Minibinder design against a Corynebacterium Asp23 family protein

The target is a Corynebacterium protein of the Asp23 family, annotated with a cell envelope-related function, or possibly one domain of it. Its binding site combines a strand near the C-terminus with a neighbouring helix and loops.

Target sequence: MAAFSVTQDAAEAIRDVALSVDGVAGVSGGRMGQAFLRVSGAMIEGIQLIDDTVPHLALHLTYDLSSRRQIPAIVTDVRSAVLALPAFAELALGSNADSDSGAGSDSGSSAGSEPRIDVVFDDAA

Starting minibinder, 69 residues: NRRFAFEYEEIRDEGKAVVYFYDPNGLPVSPEIFEEIKEYFTENFESNGFDVRYEKDGDFYVMIARPRQ

In silico complex, binder last:
Amino acid sequence: MAAFSVTQDAAEAIRDVALSVDGVAGVSGGRMGQAFLRVSGAMIEGIQLIDDTVPHLALHLTYDLSSRRQIPAIVTDVRSAVLALPAFAELALGSNADSDSGAGSDSGSSAGSEPRIDVVFDDAA
Amino acid sequence: NRRFAFEYEEIRDEGKAVVYFYDPNGLPVSPEIFEEIKEYFTENFESNGFDVRYEKDGDFYVMIARPRQ
């Protein structure tokens, strides 16, 4: 199983869709600074790569207390929104490993397991 | 604004979530502030189909939440 490399566009899409969910006040770098993803010379706050072979990611968010929204409902919405992203779905199919533009394609790649996204709230605002 | 912080973490392999509560400096919250937190978080999770219980880990208050079956 090949290790996954998350593109800058995919990482930004994941962060942005999480921020669009009602009840999310922001992203967080984590209590230990573990929620930064290095991509193409940049650092994307809010994403922790736990296992790059699945992949398995954790999103670190800040909860909007004034929303009064149930945290479990926010978690469900965030996960659903991320899993629906084209950029994330391409990770699930393993297509980013064999769909480099302009390269001879190996279209026989297969994804053996679903990518996983966990949700963490590190603070409230 | 509010004078507390918390950390929510899913432990999906065990079917639970865990929430730790802190003051803004990462220290334990007072019992008075915890009673306000407890009311808010209990309603927040139980209204969404979770059962909650509270424990202490040293001086820190912790909530354990599990989906109601």

All structures here are predicted, and the binding outcomes are computed from them rather than measured. Mutations are always in the binder, and each candidate is made from and compared with the best design so far.

1. The mutations are Y to M at position 8, N to L at 44 and N to S at 48. Binder Y8 touches target I71, V75 and F121, N44 hydrogen-bonds to target Y63 and the R69 and I71 backbone, and N48 meets target Q70 and P72. Predicted affinity is far lower, and the mutations are dropped. No reliable pose emerges; leucine's inability to make those hydrogen bonds is one possible cause.

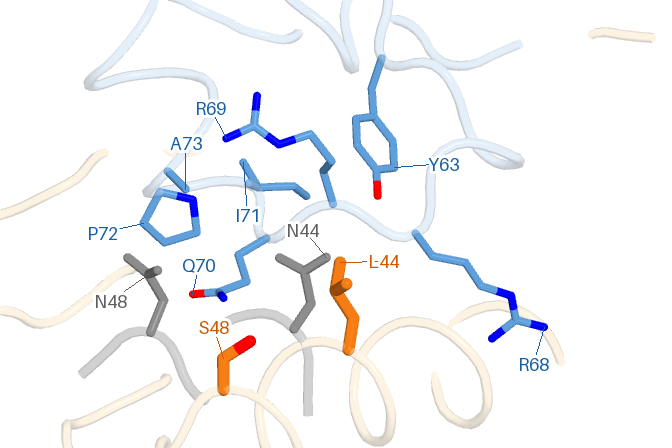
N to L at 44 and N to S at 48 near target Y63, Q70 and P72, with old side chains gray, new ones orange and target residues blue. Throughout, dashed lines are the polar contacts of just the one model drawn; the text goes by what most predictions agree on, which may be fewer bonds.

2. Y to F at position 22 removes the hydroxyl from a ring resting against target R31. Predicted binding is about the same, so tyrosine stays. Phenylalanine keeps the contact, suggesting that the hydroxyl adds little.

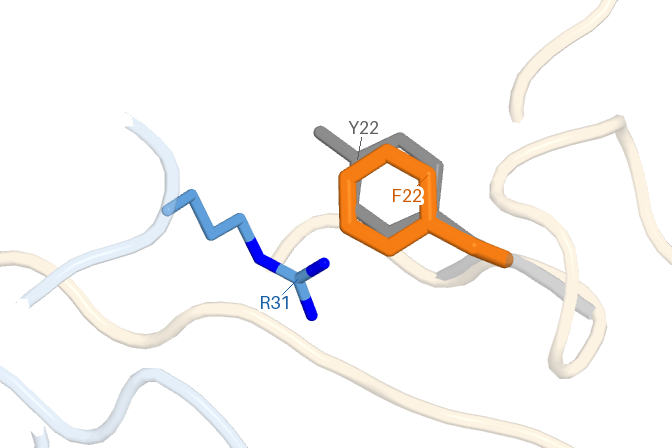
Y to F at 22 beside target R31, with the old binder overlaid on the new pose.

3. N to S at position 1, E to R at 9 and L to R at 27 replace residues with no steady target contact. The modelled interaction gets stronger, and all three carry forward. Only R9, on the binder's first strand, gains a contact, with target V120. That packing or the added positive charge near an acidic target strand may help, but no mutation is isolated.

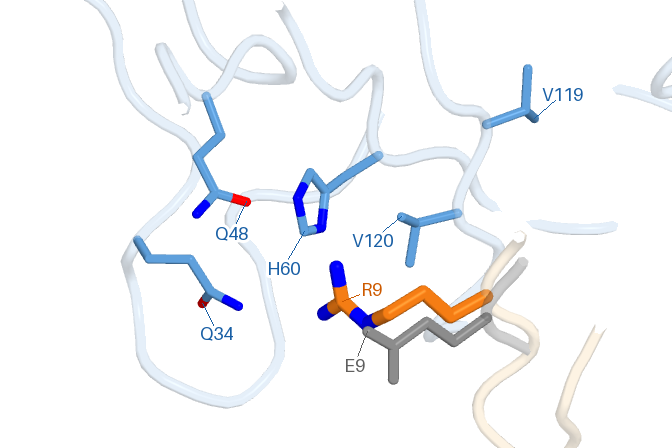
E to R at 9 near target V119 and V120.

4. S to G at position 47 removes a helix side chain that hydrogen-bonds to target Q70. The candidate is predicted to bind more weakly and is set aside. Target Q70 now bonds to the glycine backbone and binder N48, while binder R2 leaves target A124. Glycine's flexibility may destabilize the helix.

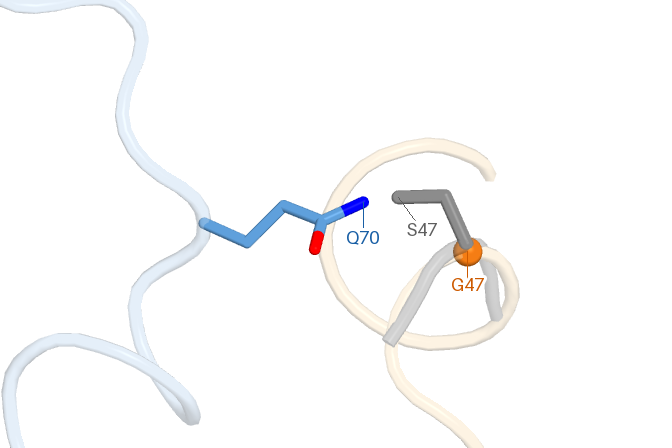
S to G at 47 beside target Q70.

5. N to A at position 48 shortens a helix residue lying against target Q70, P72 and A73. This is predicted to boost binding and is kept. Alanine still touches Q70 and P72, and a small, helix-favoring side chain probably suits this close approach.

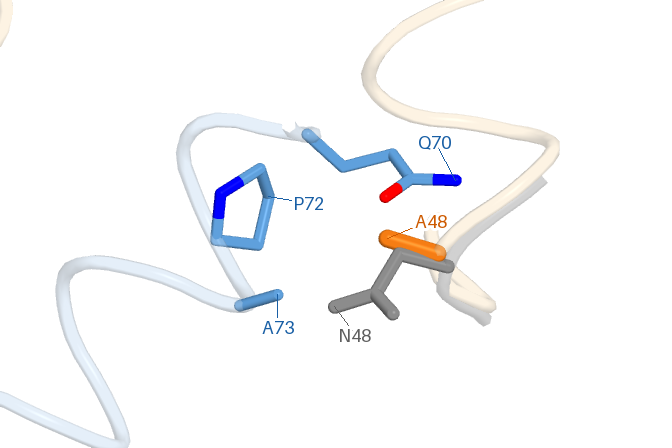
N to A at 48 near target Q70, P72 and A73.

6. This candidate combines Y to F at position 8, R to Y at 12 and Y to Q at 22. The first site touches target I71, V75 and F121, the second R79 and the third R31. Predicted affinity hardly moves, and nothing is adopted. Binder F8 preserves the tyrosine's contacts, Y12 hydrogen-bonds to target R79 and the I117 backbone, and Q22 bonds to target R31. Binder E10 loses its bond to the target V119 backbone, perhaps offsetting these gains.

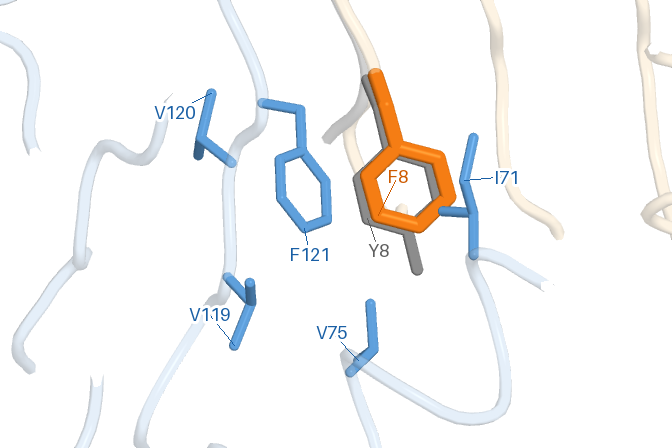
Y to F at 8 among target I71, V75 and F121.

7. R to E at position 2 and D to P at 13 alter loop residues that only graze the target, while F to N at 45 replaces a ring against target I71 and P72. The modelled interaction gets much weaker, and the candidate is discarded. With no dependable pose, lost hydrophobic packing at 45 is a plausible but unproven cause.

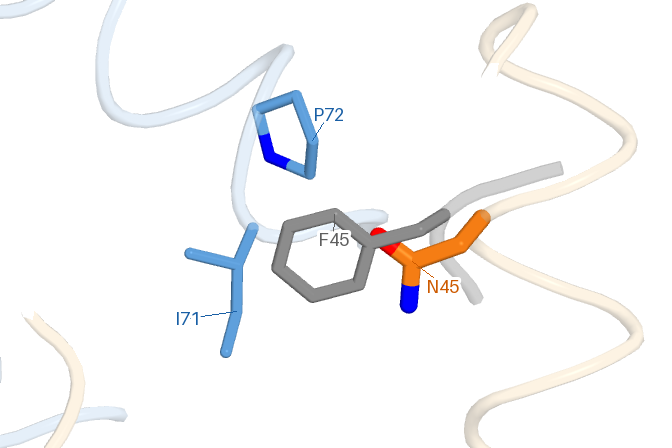
F to N at 45 near target I71 and P72.

8. The mutations are E to W at position 7, Y to F at 8 and Y to W at 22. Binder E7 touches target R31 and D122, Y8 covers target I71, V75 and F121, and Y22 meets target R31. Together they are predicted to diminish binding and are not kept. The packing persists, and W7 adds contact with target V120 and a hydrogen bond to D122, so the contacts do not explain the decline.

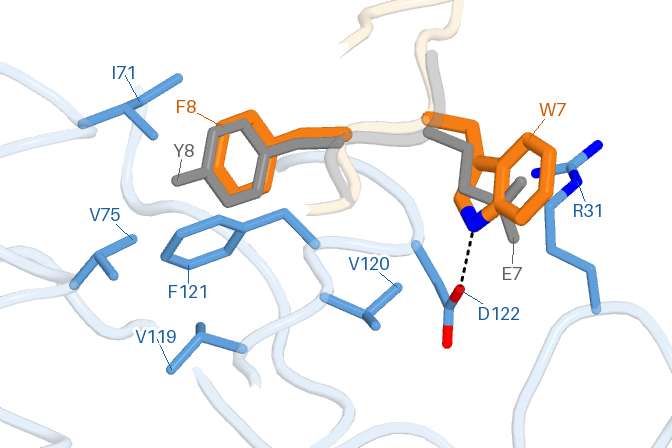
Y to F at 8 and E to W at 7 near target R31, F121 and D122.

9. A to Q at position 5, which has no steady target contact, accompanies Y to F at 22, beside target R31. Predicted affinity is essentially unchanged, and neither is retained. Binder Q5 hydrogen-bonds to R31 while F22 still leans on it, apparently for little net gain.

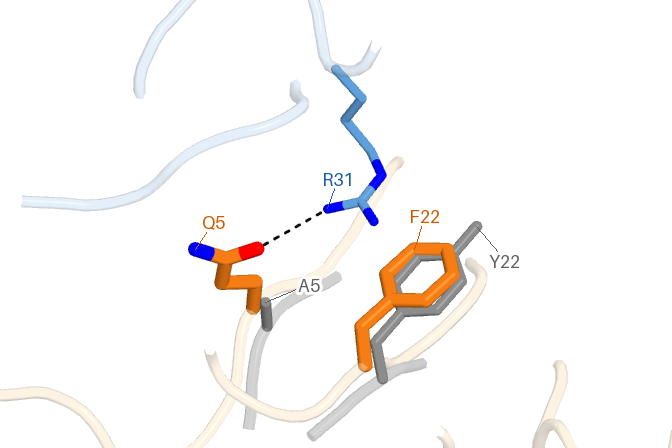
Y to F at 22 and A to Q at 5 around target R31.

10. N to W at position 44 replaces a residue bonded to the target backbone at R69 and I71, and F to Y at 50 alters a ring touching target P72. The pair is predicted to bind far more weakly and is dropped. No convincing pose forms. Tryptophan may be too bulky here, although the added hydroxyl at 50 could also contribute.

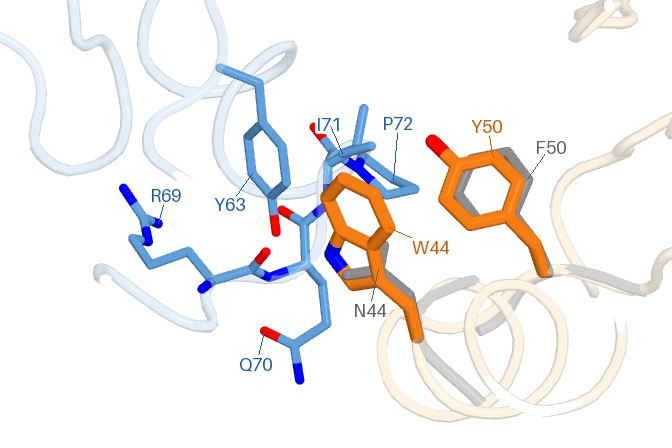
N to W at 44 and F to Y at 50, overlaid on the earlier pose near target R69, I71 and P72.

11. E to D at position 7 shortens a residue beside target R31 and D122, and N to E at 44 replaces the amide bonded to the target backbone. Predicted affinity is much lower, so both revert. The pose is uncertain, but glutamate cannot donate hydrogen bonds as asparagine does, which may account for part of the loss.

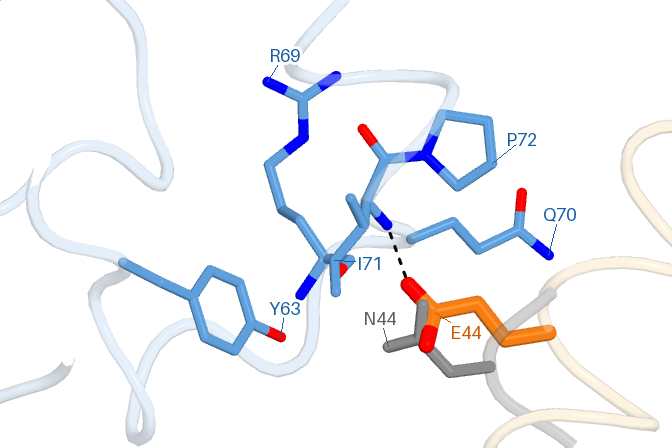
N to E at 44 near target Y63, R69 and I71.

12. A to Q at position 5 is tried alone, replacing an alanine without a steady partner. The modelled interaction holds level, and alanine remains. Glutamine again bonds to target R31, perhaps merely replacing bonds to water.

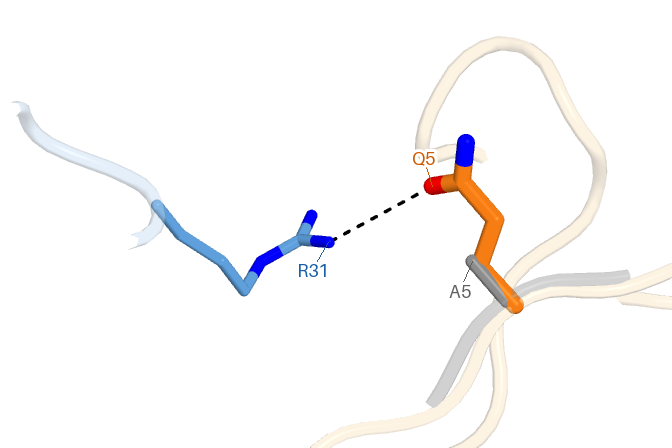
A to Q at 5 beside target R31.

13. F to Q at position 6 removes a ring nestled against target Y63, I71 and F121, and E to K at 7 reverses a charge near target R31 and D122. This is predicted to diminish binding sharply and is discarded. The binder has no reliable placement. Lost aromatic packing is a likely factor, though lysine might also repel R31.

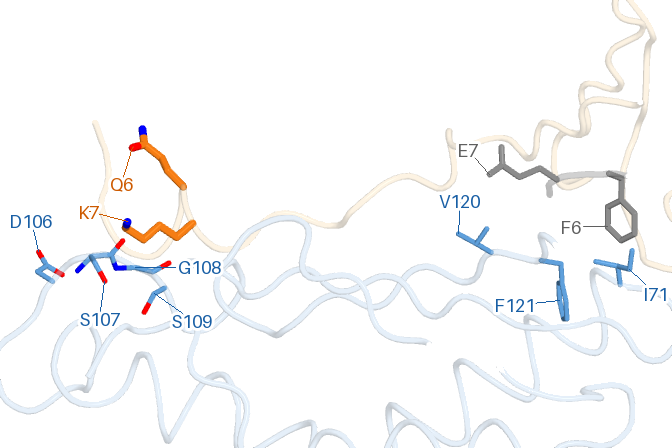
F to Q at 6 and E to K at 7, overlaid on the earlier pose near target I71 and F121.

14. The candidate carries A to R at position 5, R to P at 12 and Y to F at 22. Binder A5 has no steady partner, R12 touches target R79, and Y22 touches target R31. Predicted binding is similar, and the best design so far stands. Binder R5 forms a salt bridge with target D123, P12 only brushes target R116, and F22 keeps its contact. Gains and losses may cancel.

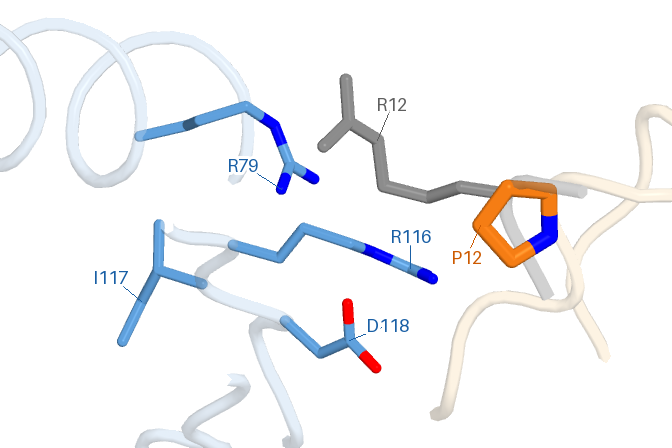
R to P at 12 near target R79 and R116.

15. E to P at position 10 replaces a strand residue that salt-bridges to target R79, touches V75 and hydrogen-bonds to the V119 backbone. Predicted affinity is lower, so glutamate stays. Proline merely grazes V119, and binder R12 stops packing against target R79. The lost polar bonds and proline's poor fit in strands probably both matter.

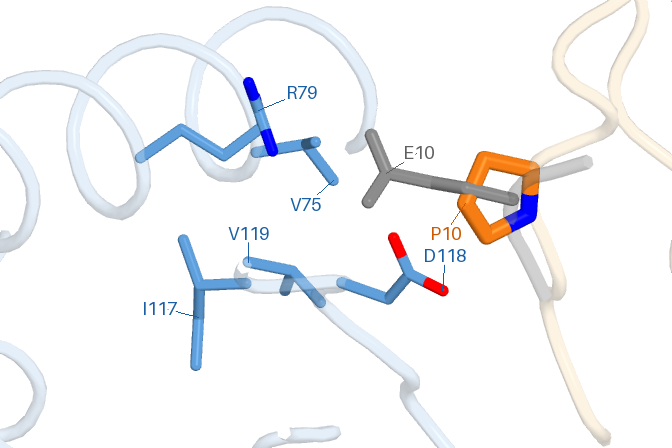
E to P at 10 near target V75, R79 and V119.

16. R to G at position 12 removes a side chain touching target R79, and Y to E at 40 replaces one hydrogen-bonded to target Y63. The modelled interaction gets weaker, and neither is kept. Both new residues lack steady contacts, and binder E10 loses its bond to target V119. Either mutation could be responsible.

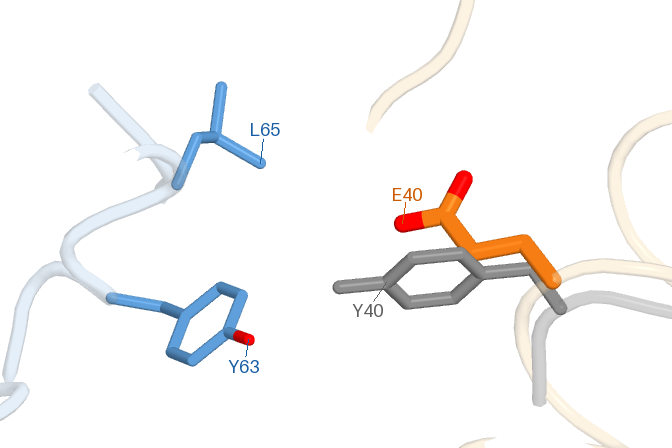
Y to E at 40 near target Y63 and L65.

17. A to Q at position 5, a site without steady contact, joins D to E at 13, where aspartate only just reaches target R116. This candidate is predicted to bind more tightly and becomes the best design so far. Binder Q5 bonds to target R31, and E13 salt-bridges to target R116. Binder R12 gains a salt bridge with target D118 and a bond to the I117 backbone, despite nearing the positive R116. Since Q5 alone makes no clear difference, glutamate's longer reach is the likelier cause.

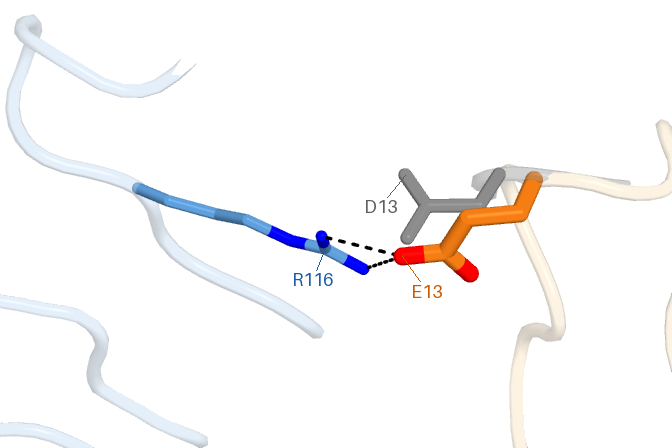
D to E at 13 beside target R116.

18. F to K at position 6 and Y to D at 22 put charges in place of rings, the first against target Y63, I71 and F121, the second against R31. Predicted affinity is far lower, and both are rejected. No trustworthy pose results. As in candidate 13, losing binder F6 is the suspected cause, though it is never mutated alone.

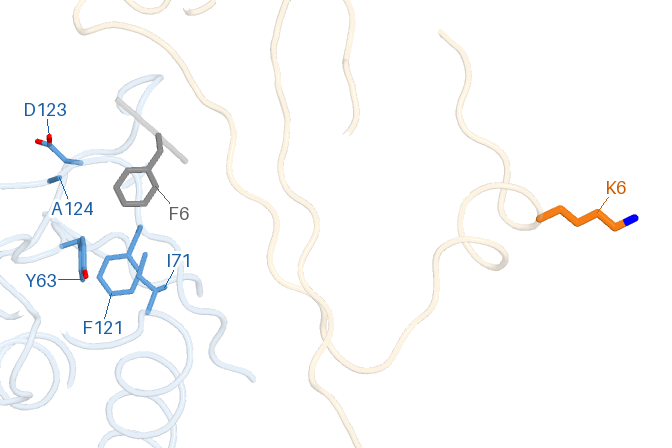
F to K at 6, overlaid on the earlier pose near target Y63, I71 and F121.

19. The mutations are R to P at position 12, E to D at 13 and Y to M at 40. Binder R12 bonds to target I117 and D118, E13 to target R116, and Y40 to target Y63. The combination is predicted to bind more weakly and is dropped. None of the replacements holds a steady contact, and a new salt bridge from binder R2 to target D123 apparently fails to compensate.

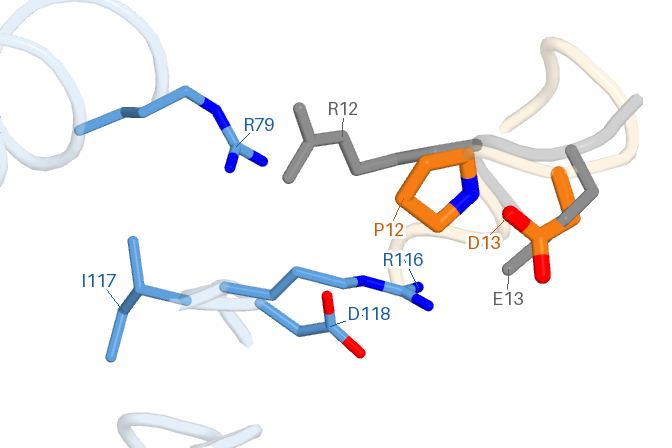
R to P at 12 and E to D at 13 near target R116, I117 and D118.

The best design overall is candidate 17, with far higher predicted affinity than the start. Its accumulated changes are S1, Q5, R9, E13, R27 and A48.

Final sequence: SRRFQFEYREIREEGKAVVYFYDPNGRPVSPEIFEEIKEYFTENFESAGFDVRYEKDGDFYVMIARPRQ

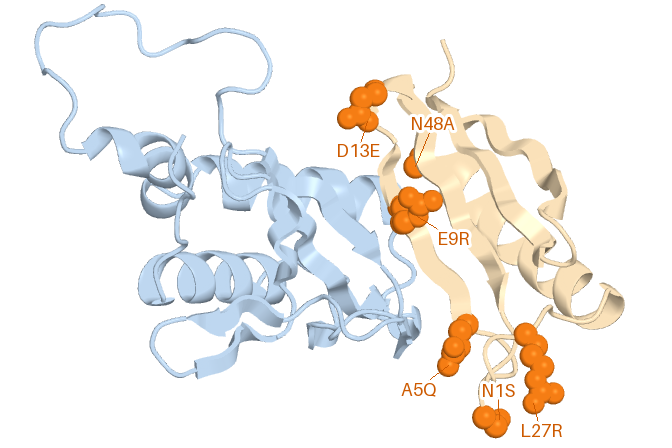
The final complex, with the target pale blue, the binder pale orange and side chains that differ from the start as orange spheres.

The predictions favor a binder strand that pairs with the target backbone at F121, with aromatic rings at positions 6 and 8 covering target Y63, I71, V75 and F121. Binder F45 and F50 extend this hydrophobic surface over target P72. Along the binder helix, they favor Y40 bonding to target Y63, N44 bonding to the target backbone, S47 beside target Q70 and a small alanine at 48.

At the charged end of the site, the preferred arrangement has binder E10 and E13 reaching target R79 and R116, with binder R12 facing target D118. Binder positions 5 and 22 tolerate some variation, and extra contacts alone do not ensure tighter predicted binding. The predictions argue against proline at 10 and glycine at 47. On the less certain evidence of combined mutations, they also disfavor polar residues at 6 or 45 and replacing Y40 or N44.